User: The target is the DUF1476 domain-containing protein from Magnetospirillum.

Target sequence: MLFDRKRKSGDGDGEAALEPHLKSQRNRMAGMWAAELLGLIGQAAHDYAHDVVHSHESSHDDDEPVIRRLAHDLKGKVSAHEVREKLAHLLHEARRQLKHQAKDPE

Starting nanobody sequence: EVQLVESGGGLVQPGGSLRLSCAASGFPIQFFGMSWVRQAPGKGLEWIGRIDYDGDTDYNPSLKSLVTISRDNSKNTLYLQMNSLRAEDTATYYCARNLGSSYRMDYWGQGTTVTVSS

In silico complex, binder last:
Amino acid sequence: MLFDRKRKSGDGDGEAALEPHLKSQRNRMAGMWAAELLGLIGQAAHDYAHDVVHSHESSHDDDEPVIRRLAHDLKGKVSAHEVREKLAHLLHEARRQLKHQAKDPE
Amino acid sequence: EVQLVESGGGLVQPGGSLRLSCAASGFPIQFFGMSWVRQAPGKGLEWIGRIDYDGDTDYNPSLKSLVTISRDNSKNTLYLQMNSLRAEDTATYYCARNLGSSYRMDYWGQGTTVTVSS
Repeated sequence: MLFDRKRKSGDGDGEAALEPHLKSQRNRMAGMWAAELLGLIGQAAHDYAHDVVHSHESSHDDDEPVIRRLAHDLKGKVSAHEVREKLAHLLHEARRQLKHQAKDPE
Repeated sequence: EVQLVESGGGLVQPGGSLRLSCAASGFPIQFFGMSWVRQAPGKGLEWIGRIDYDGDTDYNPSLKSLVTISRDNSKNTLYLQMNSLRAEDTATYYCARNLGSSYRMDYWGQGTTVTVSS
């Protein structure tokens, strides 16, 4: 059990209940994406993505540390602008995934 | 599997200098934070400093003037340069991998012993 309520939202609805996990899921997906571009596989890819998620926990309101980390590591492969665009896309994908995980598929 | 192996320890005279190495395997050090930590006989662990994924360094203020941390990413190796060594620098020196930007460490080497004695 990681988190099960919408403590961070004042308005409270189904989407607000997902918000505490949203950036963590996005960053995990971004770390895996970057690991692939870096040629990391298996446990090394997992370790890298885990490190990306944890390296920015103290800056939870600010995405710039994640963007700087990924842009630095991916120098020569993608630009910082492309990293920002990817994070925006992954935020939408993370939201979609978390909504599916909260509902049993039939 | 992750492994960290320190080397370069030994006997050195007061005022001398020594460079320790930490050979890493199972992960590329260039994408992780790495720390040096020491433990003097009968004492607790003392953090020396770290080098982050981007090459930025951060040091224990009491040791900052005496040590330099560097790495060679092509050799997957971390280094600790120590200068102006004194008897109180006698310790076992460990390298460790940091978890993110925290000072928490998830993997440790076996250590290499440095003895500073006249």

Model: However plausible they seem, the structures and binding effects described here are computed, not measured.

User: With each chain numbered sequentially, what does F31I in the nanobody's CDR1 do?

Model: F31I is predicted to impair binding severely. F31 rests against the target's L38, Y48 and D73, and its backbone hydrogen bonds to target R69. With isoleucine, no reliable bound arrangement emerges. A shorter, branched side chain probably cannot replace the broad ring. The starting design remains the current lead.

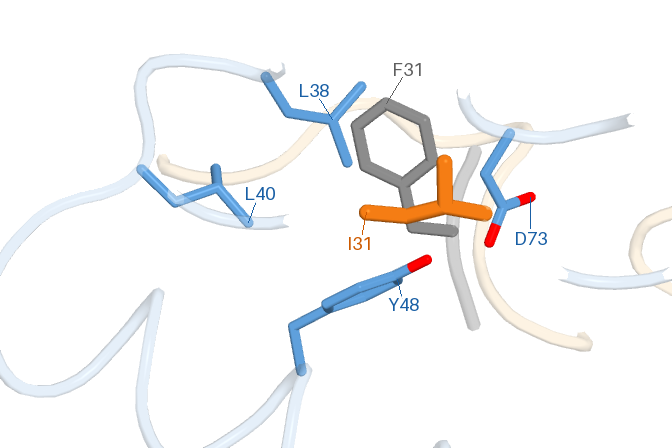
F31I is shown with the old side chain in gray, the new one in orange, and target L38, L40, Y48 and D73 in blue. These views use one predicted model apiece and draw its polar contacts as dashes; only those that persist from model to model count as bonds in the text.

User: How about S101N in CDR3?

Model: Predicted binding is essentially unchanged. Serine and asparagine both just graze the target's S55, so this exchange of small polar groups seems to offer nothing new. The swap is not kept.

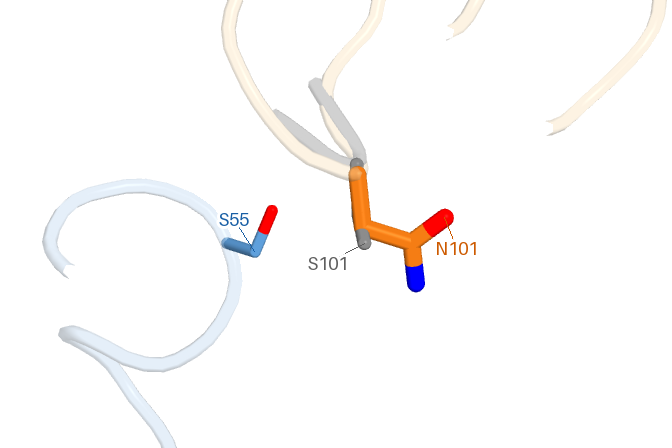
S101N appears beside target S55.

User: What happens next door with G100R?

Model: This swap is predicted to impair binding greatly. G100 makes a backbone hydrogen bond to the target's D51, while the arginine candidate cannot be placed with confidence. Glycine may let the loop approach closely, in a shape that leaves no room for a long side chain. G100 stays.

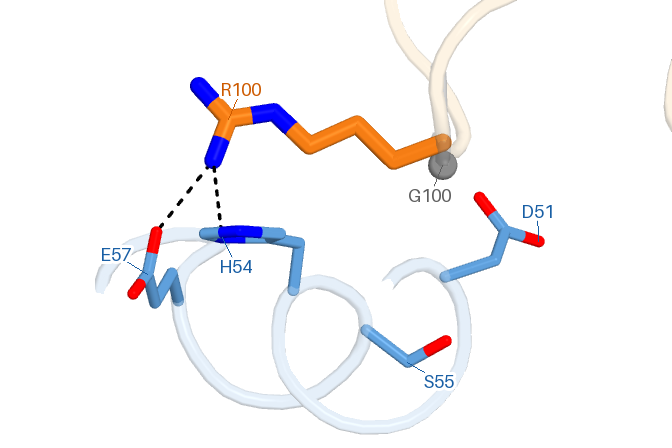
G100R is drawn with target D51, H54, S55 and E57.

User: And R97N, at the start of CDR3?

Model: R97N is predicted to impair binding sharply. R97 forms a salt bridge with the target's D47, and no dependable complex is modelled with asparagine. Being shorter and neutral, it presumably lacks both the reach and the charge for that pairing. The current lead stands.

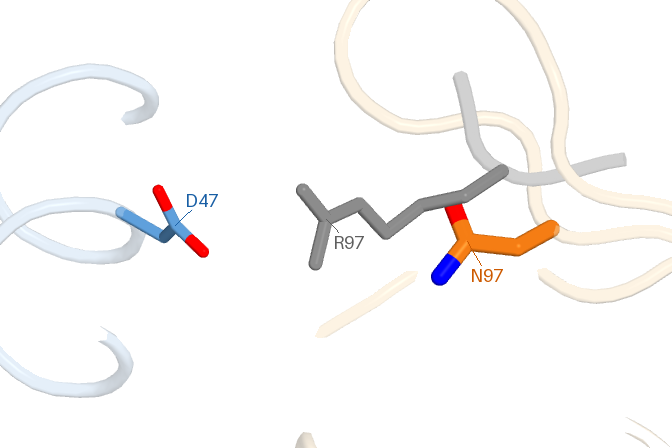
R97N is shown near target D47.

User: What if a candidate combines F31Y and S101D?

Model: Together they are predicted to improve binding, and this candidate becomes the current lead. Y31 preserves the ring's contacts with target L38, Y48 and D73, along with the backbone hydrogen bond to R69. D101 settles against target S55, which serine only brushed. The added hydroxyl, the closer CDR3 contact or both could help, but neither swap can be credited alone.

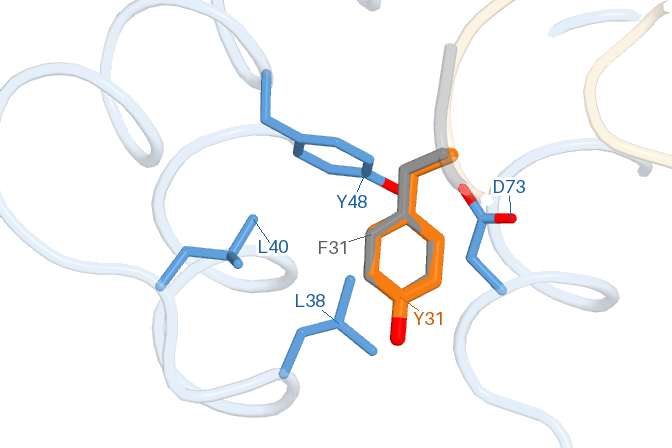
F31Y appears among target L38, L40, Y48 and D73.

User: What does S102T do on that background?

Model: It is predicted to improve binding, so T102 joins Y31 and D101 in the current lead. S102 in CDR3 has no consistent target partner, whereas threonine lightly touches the target's E57, a loop residue. Its extra methyl group may add a little contact surface, or its branching may steady CDR3.

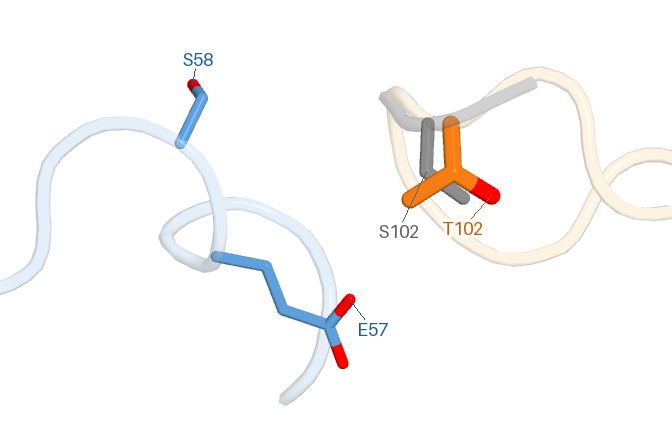
S102T is drawn beside target E57 and S58.

User: How does Y31T fare?

Model: Y31T is predicted to impair binding heavily and is dropped. Tyrosine lies against target L38, Y48 and D73 with its backbone bonded to R69, but threonine yields no trustworthy placement. Since isoleucine also fails here, the likely requirement is an aromatic ring that spans these helical residues, which neither a hydroxyl nor hydrophobicity alone replaces.

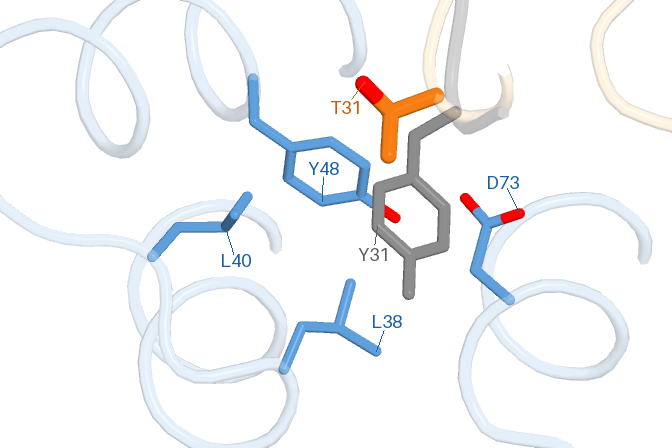
Y31T is laid onto the earlier design's pose, with target L38, L40, Y48 and D73.

User: What about D54G in CDR2?

Model: The swap is predicted to impair binding. D54 sits against the target's H72, and glycine retains only a faint contact. Removing the side chain probably costs a useful polar surface next to the histidine and may also loosen the loop. The current lead keeps D54.

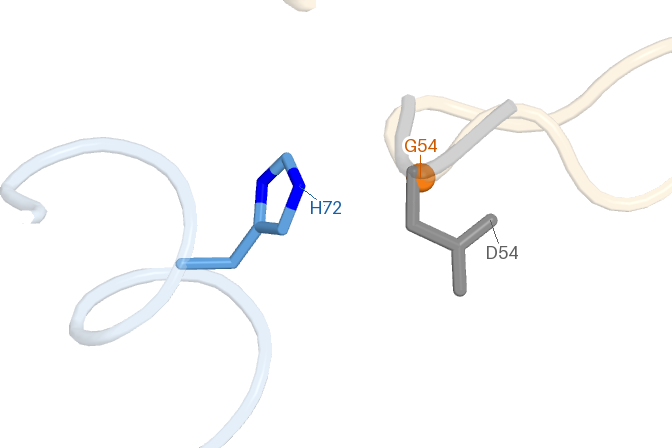
D54G is shown next to target H72.

User: What follows from N98D in CDR3?

Model: Binding is predicted to be greatly impaired, so N98 stays. Asparagine only skims the target's D51, yet the aspartate candidate has no convincing bound structure. So slight a contact does not explain the loss. A negative charge near D51 might be repelled, or the amide might support the loop's shape.

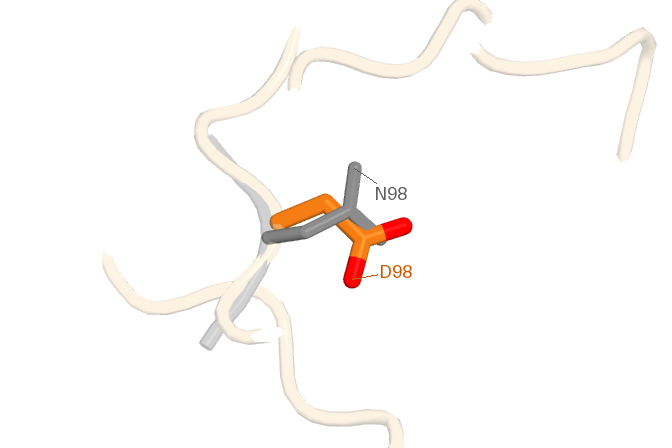
N98D is overlaid on the earlier design's pose, with no target residue close enough to draw.

User: How does R97L compare with the current lead?

Model: It is predicted to impair binding severely and is set aside. In the current lead, R97 both presses against target D47 and forms a salt bridge with it. Leucine leaves the nanobody's placement uncertain. Neither a polar nor a hydrophobic neutral replacement serves, which points to a need for a long, positive side chain.

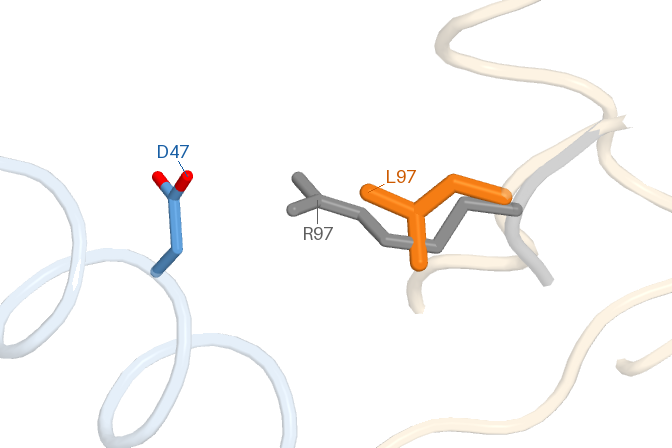
R97L is superimposed on the earlier design's pose beside target D47.

User: What does Y53W do in CDR2?

Model: Y53W is predicted to impair binding strongly. Both rings lie against the target's R69 and H72, so the contact partners do not account for the difference. The larger indole may fit this helical surface poorly, or the tyrosine hydroxyl may matter. Y53 is retained.

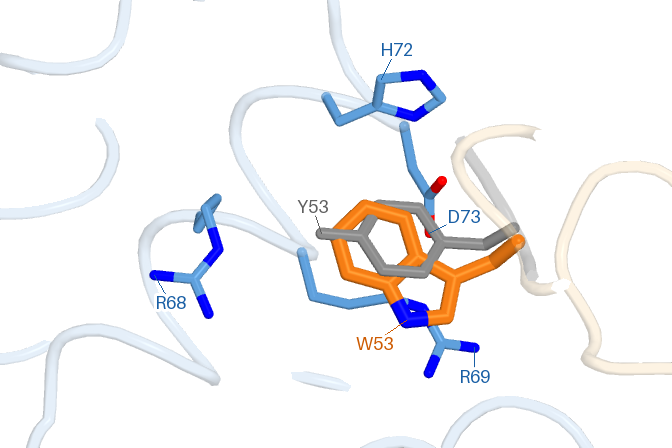
Y53W appears with target R68, R69, H72 and D73.

User: And D106S, toward the end of CDR3?

Model: This one is predicted to improve binding and is carried into the current lead. Neither residue makes steady contact with the target, so any explanation is indirect. Serine might alter how CDR3 sits, or losing a negative charge might ease the approach to a site with several acidic residues.

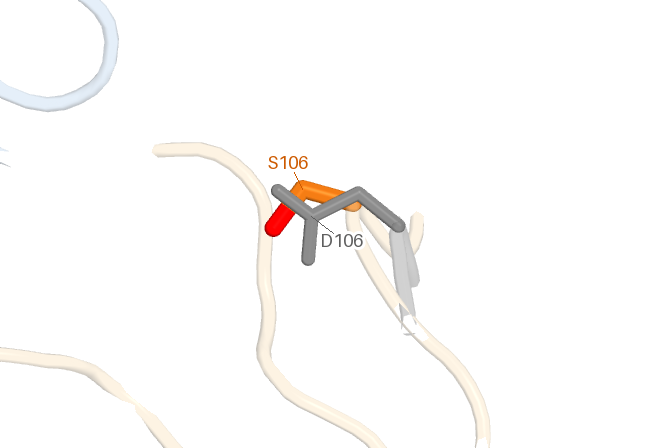
D106S is shown with no target residue near enough to draw.

User: What comes of pairing G33D in CDR1 with T102S?

Model: The pair is predicted to impair binding drastically, and neither swap is kept. In the current lead, G33 has no lasting target contact and T102 rests against target E57. The candidate has no reliable docking arrangement. T102S undoes an earlier gain, and aspartate may crowd the space at binder position 33, but their shares of the loss cannot be separated.

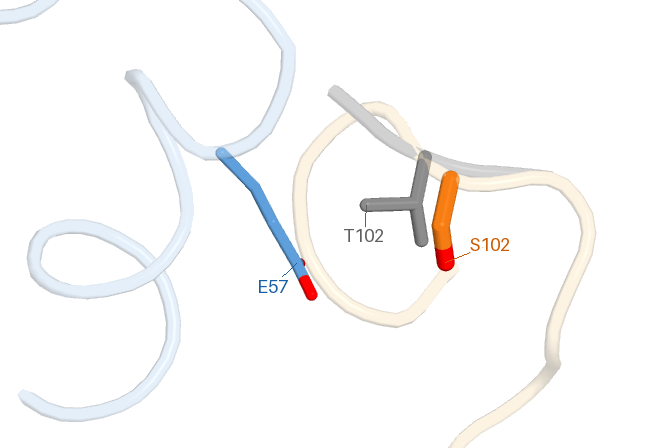
T102S is laid onto the earlier design's pose near target E57.

User: What is the effect of L99Y in CDR3?

Model: L99Y is predicted to impair binding greatly. Leucine fits against the target's H54, whereas tyrosine makes only glancing contacts with H50, D51 and H54. A salt bridge between binder R104 and target E57 also disappears, suggesting that the bulkier ring displaces more of the loop. The current lead is unchanged.

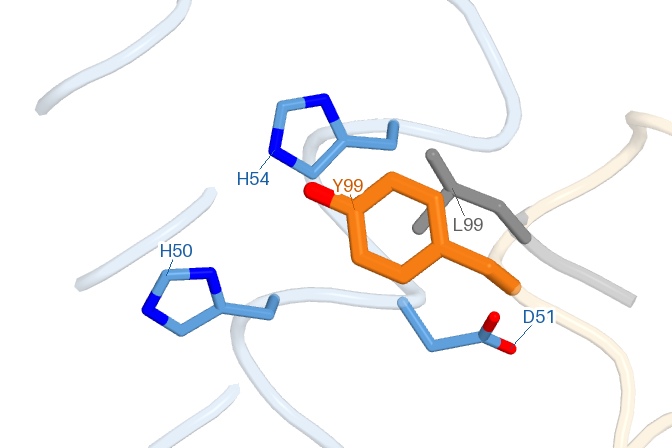
L99Y is drawn with target H50, D51 and H54.

User: And L99N together with D101F?

Model: This candidate is predicted to impair binding sharply and is not adopted. N99 trades leucine's packing against target H54 for a hydrogen bond to H50. F101 lies against target E57 and S58, where D101 met S55, and binder R104 again loses its salt bridge to E57. The new contacts apparently fail to repay those lost, though neither swap can take the blame alone.

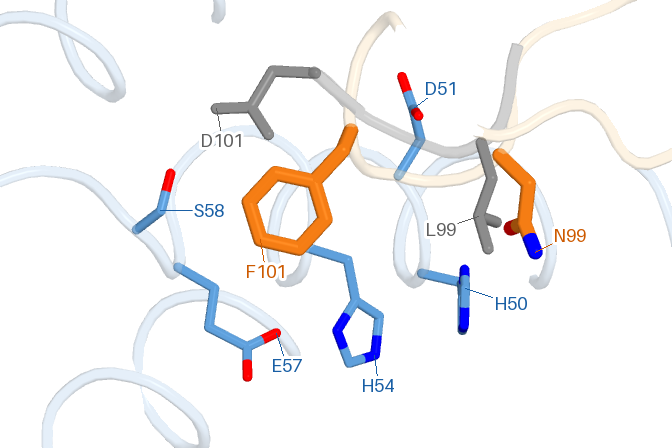
D101F and L99N are shown with the old binder laid onto the new pose, alongside target H50, D51, H54, E57 and S58.

User: What does Y53W do now that the current lead carries S106?

Model: Once more it is predicted to impair binding strongly, and Y53 stays. Tryptophan still meets target R69 and H72, just as tyrosine does, leaving the cause unclear. The same result on two backgrounds supports a specific preference for tyrosine over the larger ring.

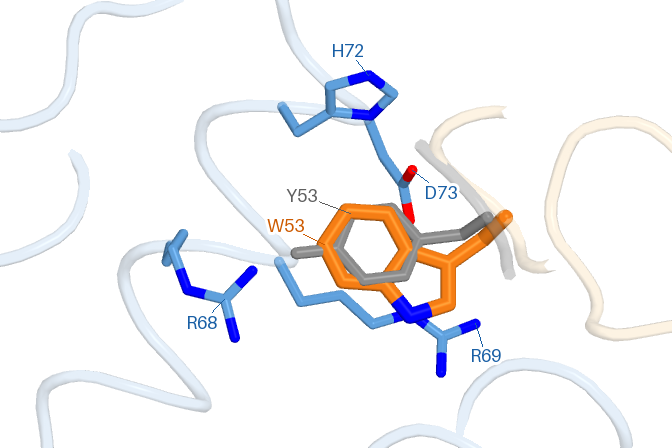
Y53W is seen beside target R68, R69, H72 and D73.

User: What about Y31F with D101S?

Model: Restoring these two starting residues is predicted to impair binding. F31 keeps the contacts with target L38, Y48 and D73 and the backbone bond to R69, and even adds L40. S101 only brushes target H54 and S55, giving up aspartate's firmer contact with S55. Y31 and D101 remain in the current lead, again supported only as a pair.

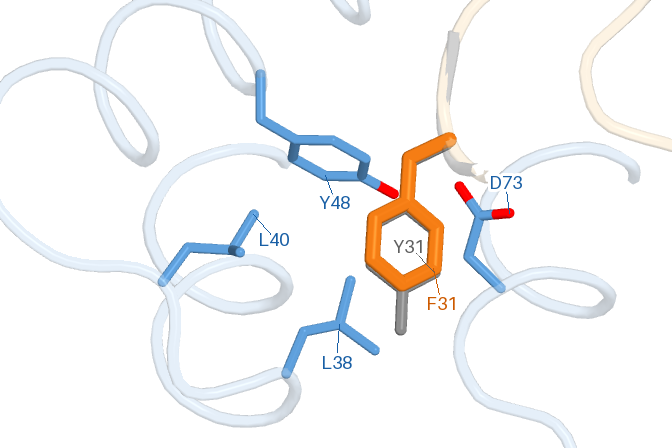
Y31F appears among target L38, L40, Y48 and D73.

User: How does P28V in CDR1 turn out?

Model: It is predicted to leave binding about the same. Proline sits against L40 in a target loop, and valine touches it more lightly. Meanwhile, binder Y31 gains contact with L40, and binder R97 loses its packing against target D47. These small shifts may offset one another. The current lead keeps P28.

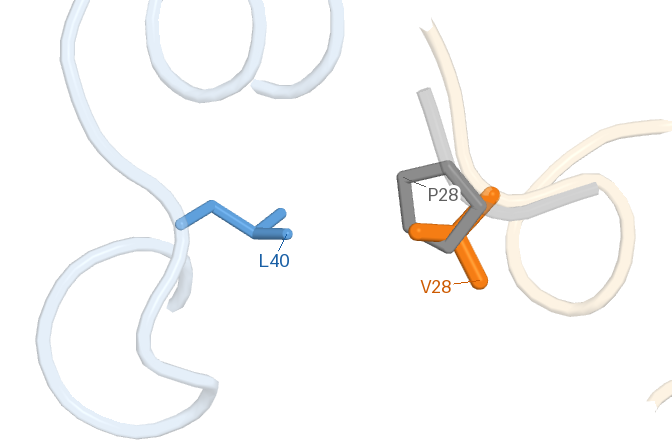
P28V is shown next to target L40.

User: What happens with F32W in CDR1?

Model: F32W is predicted to impair binding severely, so F32 is retained. Either ring contacts the target's D47, Y48 and D51, and those unchanged partners offer no explanation. Possibly the space against this helix suits phenylalanine and accepts the wider indole only with strain.

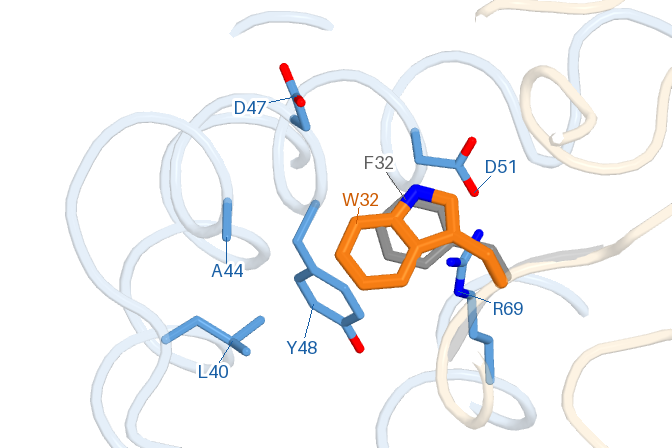
F32W is drawn with target L40, A44, D47, Y48, D51 and R69.

User: Which candidate is best overall, and what does this target want from a binder?

Model: The best carries F31Y, S101D, S102T and D106S, which together are predicted to improve binding greatly over the start, with a confidently modelled interface.

Final sequence: EVQLVESGGGLVQPGGSLRLSCAASGFPIQYFGMSWVRQAPGKGLEWIGRIDYDGDTDYNPSLKSLVTISRDNSKNTLYLQMNSLRAEDTATYYCARNLGDTYRMSYWGQGTTVTVSS

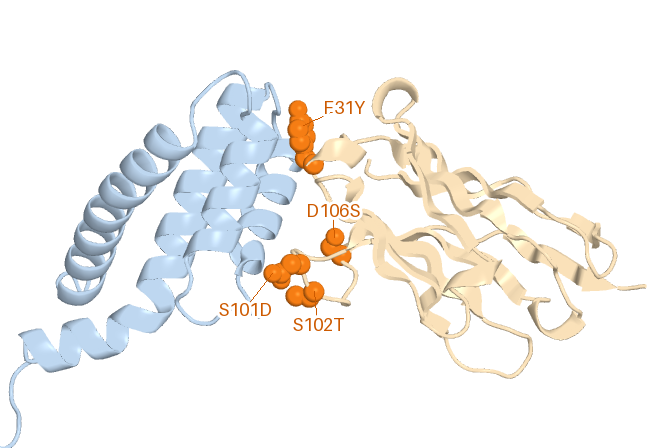
The whole final complex shows the target in pale blue and the binder in pale orange, with side chains that differ from the start as orange spheres.

The predictions favor aromatic rings of the right size against the target's helices. Binder Y31 covers target L38, Y48 and D73 while its backbone bonds to R69. Binder F32 meets target D47, Y48 and D51, and binder Y53 meets target R69 and H72. The binder's D54 adds contact with that histidine, while position 28 accepts proline or valine beside target L40.

In CDR3, they favor a positive R97 for target D47, a hydrophobic L99 for target H54, and a glycine at 100 whose backbone reaches target D51. Further along, D101, favored together with Y31, rests on target S55, while T102 and the positive R104 engage target E57. Away from direct contact, serine is preferred to aspartate at 106.

The binder changes to avoid, on these predictions, are small branched residues at 31, tryptophan at 32 or 53, glycine at 54, neutral replacements at 97, aspartate at 98, tyrosine at 99 and arginine at 100. G33D with T102S and L99N with D101F are disfavored as pairs.